The binder, a nanobody, covered one face of an alphaproteobacterial response regulator receiver domain. That surface took in two helices, the strand between them and the adjoining loops, and it mixed hydrophobic side chains with charged ones and exposed backbone. All structures and binding outcomes here were computed predictions, and none was measured in an assay.

Target sequence: MKQQLVSIVEDDRFFRESMERLLRSLGYKVHAFPSASQFLSSPHLGETACLIADVNMPGMTGLALYKQLVDTGRRIPTILVTAFPNDIDRARALADGVVLYLAKPVDHSTLTQCLSEILAP

Starting binder sequence: DVQLQESGGGSVQAGGSLTLSCTASGLNSRLQLIGWYRQAPGKERELIATILGRRLSNYKDSVQGRFIITRDNTGDNTKSTVTLQMNRLKPEDTAVYYCNTRDIDSGIRTWGQGTRVTVSS

Modelled complex:
């Protein structure tokens, strides 16, 4: 009951692995993917309780990934992270239903609190 | 059904402060994203601040550091009051301010009726 799946979509291997270790240390089940297409192809996609996705990735962006999930009826609470935050993208992401839009580097205490709010029973 | 009532609007001179309140009732879902939008004359409605749960806030860049969104810490999950403290107001902050809720699980949105803020130079 406590081990909810958090999926990470991030093309930078170092950041992806660092995030994976943090989230597992907090007690979550974690699947990490280097691309949106690999996440979308995962047999465990439907088990994802929260998605953390990088905005700027080769191929499909994090916002495009979120929109595709919504368009296919998958309402997964989603946090977007980006090295290049801006007001226009933040406003669009939040209006489209993204839960939070965070600048990199992501503060670990902020992420911990966010996940506890999203995944609280 | 979620019901929203905004209050606190009015007229101030540039440099002044106002506090807006949004009282939400009928919050029967697990988690709501509550936010403030504004619409200036002739402009599109824009998101300015959000709060998820009790403390996770996001701001439009132009209000970061001047506006503070907070949510009461009552134990009654069916009601909540969200406050927008607006400091160092500028004429460009003149708008009708709308409270909005979004149910994280269903995506259903509710809008308030709006409260007018006028900032004169």
């Amino acid at each position: 009951m406590k081990q909810q799946l958090v999926s990470i979509v991030e093309d930078d291997r170092f950041f992806r692995e660092s995030m994976e270790r943090l989230l597992r240390s907090l007690g979550y089940k974690v699947h990490a993917f280097p691309s949106a297409s690999q996440f979308l192809s995962s047999p465990h996609l439907g088990e994802t309780a929260c998605l953390i996705a990088d905005v700027n990735m080769p191929g499909m962006t994090g916002l495009a990934l979120y929109k595709q999930l919504v368009d296919t009826g998958r309402r997964i609470p989603t946090i977007l992270v980006t090295a290049f935050p801006n007001d226009i993208d933040r406003a669009r992401a939040l209006a489209d239903g993204v839960v939070l839009y965070l600048a990199k580097p992501v503060d670990h205490s902020t992420l911990t609190q966010c996940l506890s709010e999203i995944l609280a029973p | 059904d979620v019901q929203l009532q905004e209050s606190g609007g009015g007229s101030v001179q540039a440099g002044g402060s106002l506090t807006l309140s949004c009282t939400a009732s009928g919050l029967n879902s697990r988690l709501q994203l509550i936010g403030w939008y504004r619409q200036a004359p002739g402009k599109e409605r824009e998101l300015i601040a959000t709060i998820l749960g009790r403390r996770l806030s996001n701001y439009k860049d132009s209000v970061q550091g001047r506006f503070i969104i907070t949510r009461d810490n009552t134990g009654d999950n069916t009601k909540s009051t969200v406050t927008l403290q607006m400091n160092r107001l500028k004429p460009e902050d003149t708008a009708v301010y709308y409270c909005n809720t979004r149910d994280i699980d269903s995506g259903i949105r509710t809008w308030g009726q709006g409260t007018r803020v006028t900032v004169s130079s």

Residues are numbered sequentially along each chain, without an antibody numbering scheme. Each step made replacements in the binder and was compared with the reference, the best design up to that point.

The first step, N58Q, changed a CDR2 asparagine that lay against target Leu94. Under N58Q, predicted binding was better, and the variant became the reference. Gln58 packed against target Leu100 and hydrogen-bonded to the backbone of Tyr101. The extra methylene probably let the amide reach the target's strand.

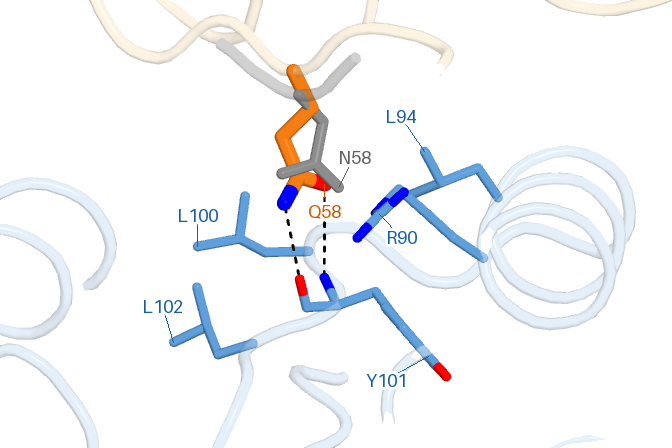
N58Q near target Leu94, Leu100 and Tyr101, with the old side chain gray, the new one orange and target residues blue. Here and below, any dashes link polar atoms that lie close in one sampled model; the text goes by what most predictions agree on, which may be fewer bonds.

S106N altered a CDR3 serine whose backbone hydrogen-bonded to target Arg75. The variant and the reference were predicted to bind about equally, so Ser106 stayed. Asn106 only grazed Arg75, which suggested that the bond had contributed little.

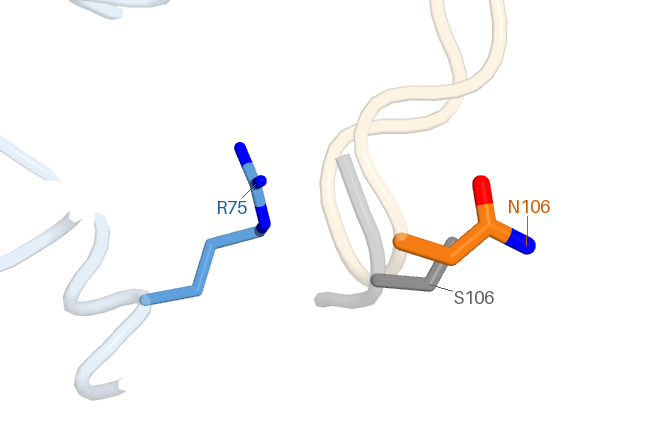
S106N beside target Arg75.

Q58M exchanged the glutamine that met target Leu100 and the Tyr101 backbone. Compared with the reference, it produced far looser predicted binding and was dropped. No reliable pose emerged. Methionine has similar reach but no amide, so loss of the hydrogen bond was a plausible cause.

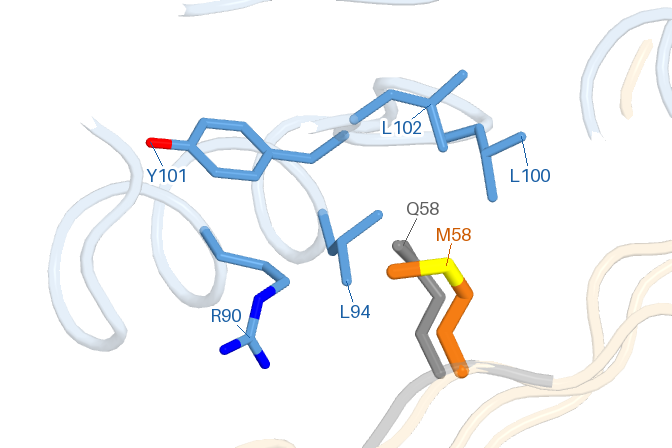
Q58M with target Leu94, Leu100 and Tyr101.

R102P/D105R changed two CDR3 residues. Binder Arg102 had bonded to the backbone of target Leu94 and rested on Gly97, while binder Asp105 had brushed target Arg75. The modelled interface was better than that of the reference, and both replacements were carried forward. Pro102 made only glancing contacts, and Arg105 packed against target Pro77. Binder Leu47 and Leu52 gained packing on target Ala95 and Cys114, respectively, although CDR1 let go of target Ile118. The contacts did not show which replacement was responsible.

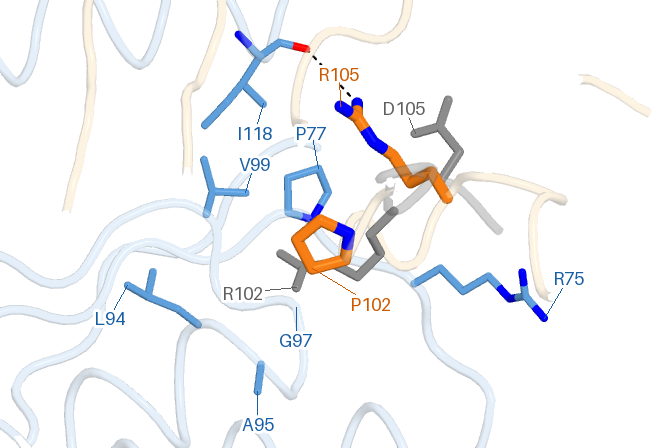
R102P/D105R among target Arg75, Pro77, Leu94, Ala95 and Gly97.

T50V/L56T/I104D spanned two loops. Binder Thr50 had skimmed target Leu94, Leu56 had packed on target Leu100, Gln113 and Cys114, and Ile104 had met target Tyr66 and Arg75. Predicted affinity hardly moved, and the reference stood. The pose shifted: Val50 packed on Leu94, Thr56 kept Leu100 and Cys114, and Asp104 paired its backbone with target Ala95. New CDR1 contacts may have offset packing lost by binder Leu47 and Leu52.

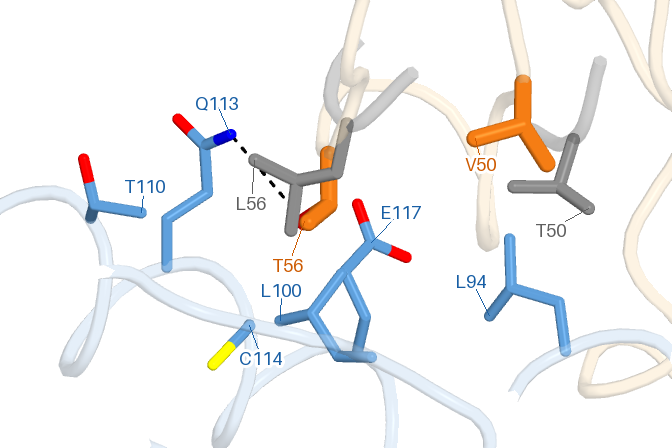
L56T and T50V with target Leu94, Leu100, Gln113 and Cys114.

Q58E put an acid in place of the glutamine that packed on target Leu100 and Tyr101 and bonded to the latter's backbone. Under Q58E, predicted binding was far worse, and it was discarded. The model found no convincing pose. Glutamate has nearly the same shape, but it cannot donate a hydrogen bond to a backbone carbonyl, and its charge would probably be costly to bury.

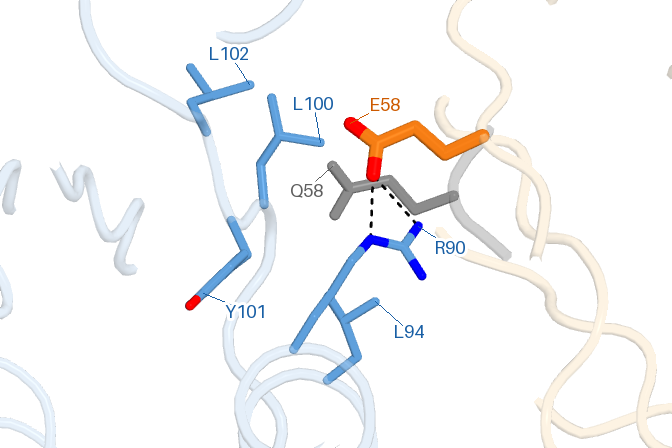
Q58E with target Leu94, Leu100 and Tyr101.

L33F/I104L replaced a CDR1 leucine in faint contact with target Val99, and the isoleucine that lay on target Tyr66 and Arg75. Against the reference, the variant was predicted to bind far more weakly, and it was set aside. Without a dependable pose, neither the added bulk nor the altered branching could be blamed.

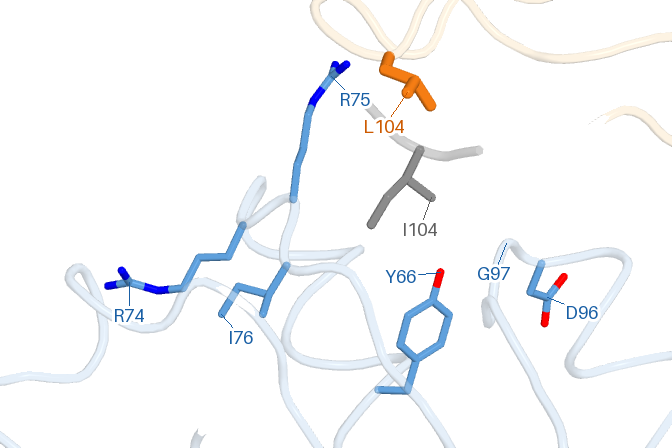
I104L laid onto the earlier design's pose, near target Tyr66 and Arg75.

L52F enlarged a CDR2 leucine that sat on target Val99, Cys114 and Glu117. It produced tighter predicted binding and became the reference. Phe52 packed on target Val99 and Ile118, while the backbone of binder Arg54 gained a hydrogen bond to target Glu117. The ring probably covered this hydrophobic patch between strand and helix more fully.

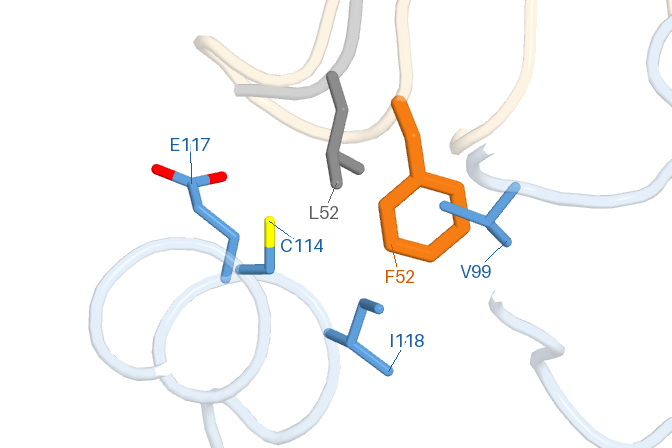
L52F against target Val99, Cys114, Glu117 and Ile118.

L56F made the same exchange at a leucine touching target Leu100, Cys114, Glu117 and Ile118. The modelled interface was worse than that of the reference, so Leu56 stayed. Phe56 gained target Gln113 but lost Ile118. Binder Arg54 lost its bond to Glu117, and binder Asp103 lost both a salt bridge to target Arg75 and a backbone bond with Ala95. In this setting, fitting the ring may have disturbed the other contacts.

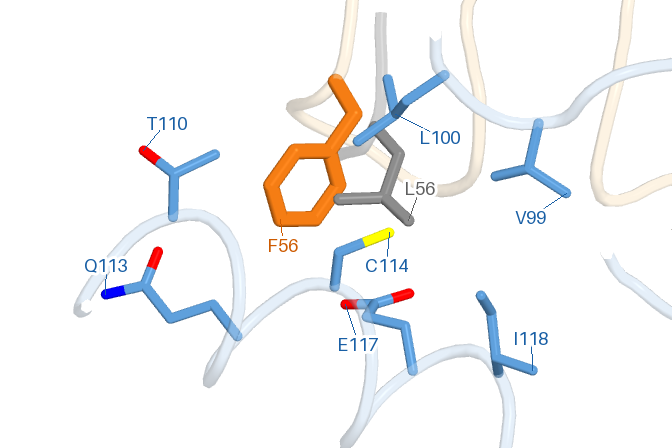
L56F with target Leu100, Gln113, Cys114, Glu117 and Ile118.

L56I/Q58Y/D103N changed that same leucine, the glutamine bonded to target Tyr101, and the aspartate paired with target Arg75 and Ala95. Predicted affinity moved sharply downward, and none was kept. Ile56 lost target Ile118, and Asn103 held Arg75 by a hydrogen bond alone. Tyr58 lay on target Arg90 and Leu94, away from the strand, and binder Lys60 and Asp61 lost bonds to target Asp87. The result fitted a need for the amide at binder position 58, without isolating it.

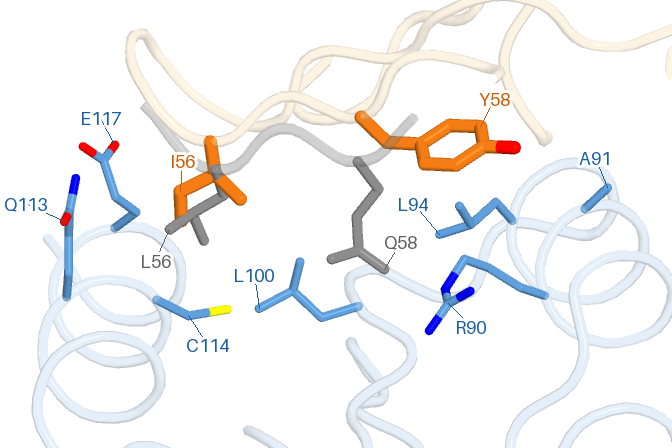
L56I and Q58Y with target Arg90, Leu94, Leu100, Cys114 and Glu117.

F52L/Y59L/D103T removed the ring on target Val99 and Ile118, a tyrosine grazing target Asp87 and Arg90, and the aspartate bridged to target Arg75. Under these replacements, predicted binding was far worse, and the reference held. No trustworthy pose was obtained. Earlier references had docked with Leu52, so that reversion alone seemed an unlikely explanation.

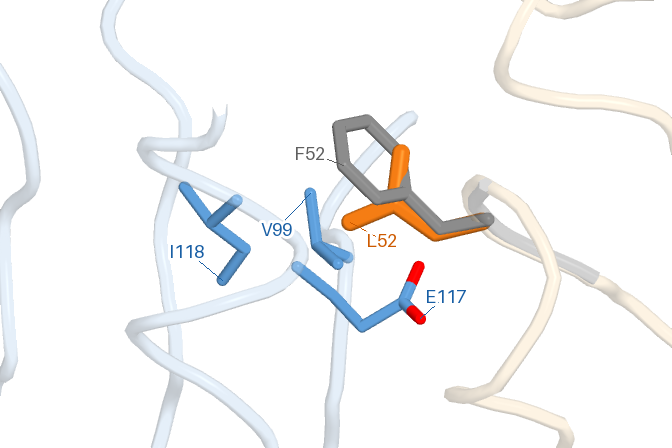
F52L laid onto the earlier design's pose, with target Val99, Glu117 and Ile118.

G53N/L56F altered a glycine just touching target Glu117, along with the leucine on target Leu100 and the nearby helix. The variant was predicted to bind far more weakly than the reference and was dropped. Asn53 hydrogen-bonded to Glu117, but binder Arg54 and Asp103 lost the same bonds as under L56F alone. The steeper fall suggested that asparagine added a cost, perhaps by restricting a turn that suited glycine.

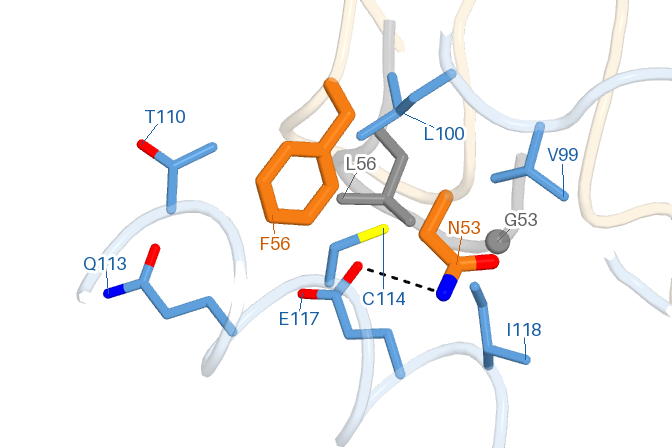
L56F and G53N with target Leu100, Gln113, Cys114 and Glu117.

L56F/P102H/S106T changed that leucine again, together with a proline resting on target Ala95 and a serine with no stable contact. The combination produced tighter predicted binding and became the reference. The pose shifted, placing Phe56 on target Leu100, Thr110, Gln113 and Cys114. His102 bonded to the backbone of target Ala95 and packed on Asp96, while Thr106 grazed target Arg75. Binder Arg30 gained bonds to the backbone of target Glu117 and Ala120, although Arg54 and Asp103 again lost theirs. Since L56F alone had been unfavorable, the gain probably depended on one or both CDR3 replacements.

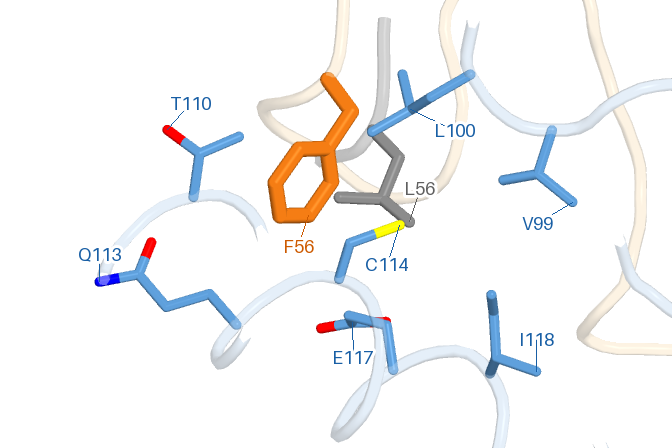
L56F with target Leu100, Thr110, Gln113 and Cys114.

R105K swapped the arginine lying on target Pro77 for another basic residue. The modelled interface was about equal to that of the reference, so Arg105 remained. Lys105 merely brushed target Arg75, which implied that the Pro77 contact from this position mattered little.

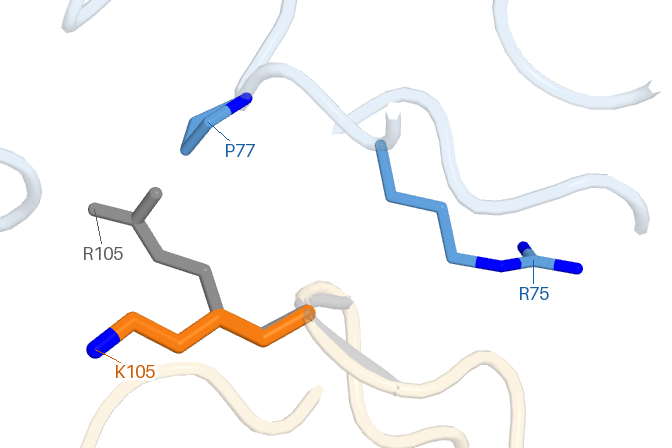
R105K near target Arg75 and Pro77.

R30G/F56P removed the arginine bonded to the backbone of target Glu117 and Ala120, and the ring spanning target Leu100, Thr110, Gln113 and Cys114. Predicted affinity moved downward, and the pair was not kept. Gly30 made no lasting contact, Pro56 lost Gln113, and binder His102 lost its bond to target Ala95. Either replacement could have accounted for the decline.

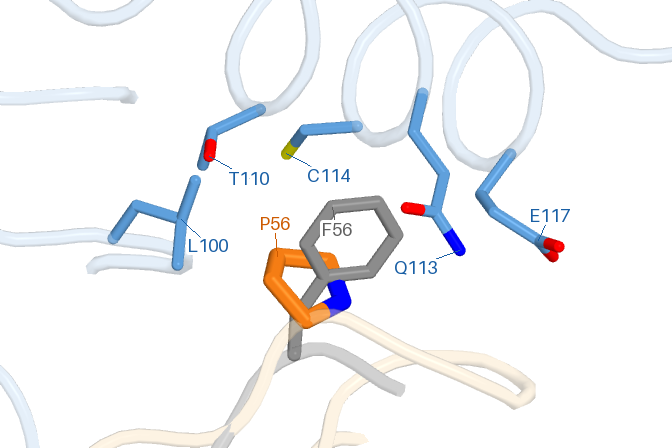
F56P with target Leu100, Thr110, Gln113 and Cys114.

F52A cut back the ring that now covered target Val99, Cys114, Glu117 and Ile118. Under F52A, predicted binding was worse, and Phe52 stayed. Ala52 scarcely reached Val99 and Glu117, and binder Arg30 and His102 each lost a hydrogen bond. A new salt bridge from binder Arg55 to target Glu117 apparently could not make up for the missing packing.

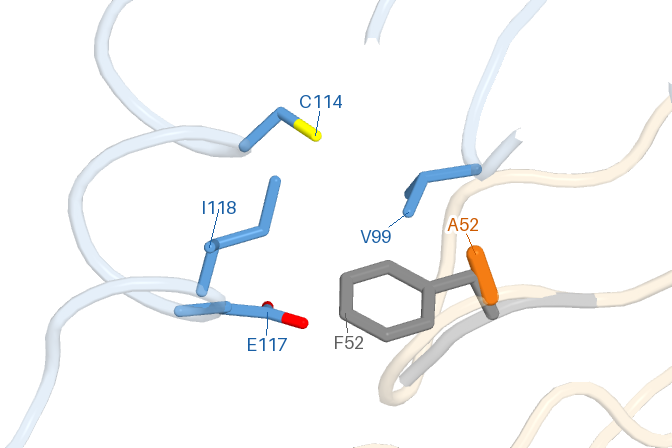
F52A against target Val99, Cys114, Glu117 and Ile118.

Q58I replaced the glutamine that packed on target Leu94, Leu100 and Tyr101 and bonded to the Tyr101 backbone. Against the reference, the variant was predicted to bind far more weakly, and it was discarded. Ile58 touched all three residues and target Arg90 too, but made no hydrogen bond. Packing alone seemed unable to substitute for the amide.

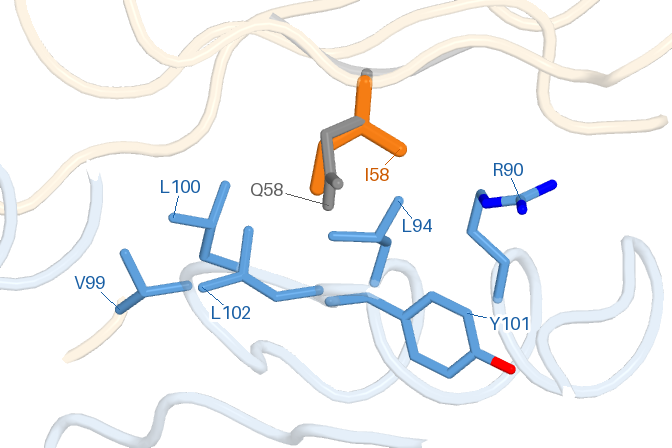
Q58I with target Arg90, Leu94, Leu100 and Tyr101.

The best design overall came from the L56F/P102H/S106T step and differed from the start by L52F/L56F/N58Q/R102H/D105R/S106T. It was predicted to bind far better than the starting nanobody, and its interface was modelled with confidence.

Final binder sequence: DVQLQESGGGSVQAGGSLTLSCTASGLNSRLQLIGWYRQAPGKERELIATIFGRRFSQYKDSVQGRFIITRDNTGDNTKSTVTLQMNRLKPEDTAVYYCNTHDIRTGIRTWGQGTRVTVSS

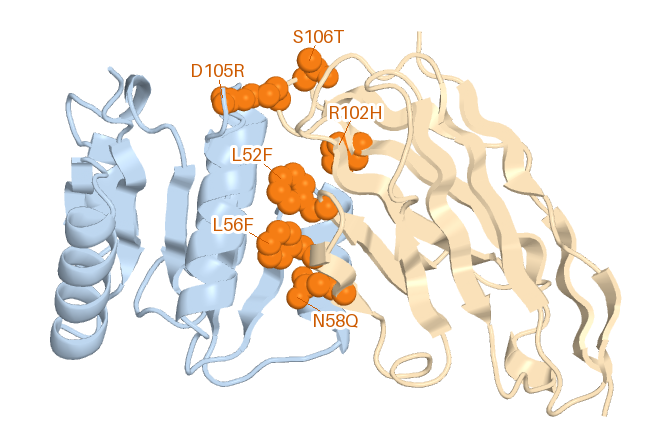
The final complex, with the target pale blue, the binder pale orange and side chains that differ from the start as orange spheres.

Above all, the predictions favored glutamine at binder position 58, a neutral amide long enough to reach the backbone of target Tyr101. Asparagine did less well, and methionine, glutamate and isoleucine did far worse. They also favored a large hydrophobic side chain at binder position 52, over target Val99 and Ile118, where phenylalanine surpassed leucine and alanine. Binder position 56 packed on target Leu100 and Cys114, but phenylalanine was favored there only alongside His102 and Thr106.

Around this core, binder Arg30 and His102 bonded to exposed target backbone, and framework Lys60 and Asp61 formed salt bridges with target Asp87 and Arg90, though none of these was tested alone. Binder positions 105 and 106 tolerated conservative changes. The predictions argued against giving up the amide at binder position 58, shrinking position 52 or adding the ring at 56 by itself, and more tentatively against replacing binder Gly53.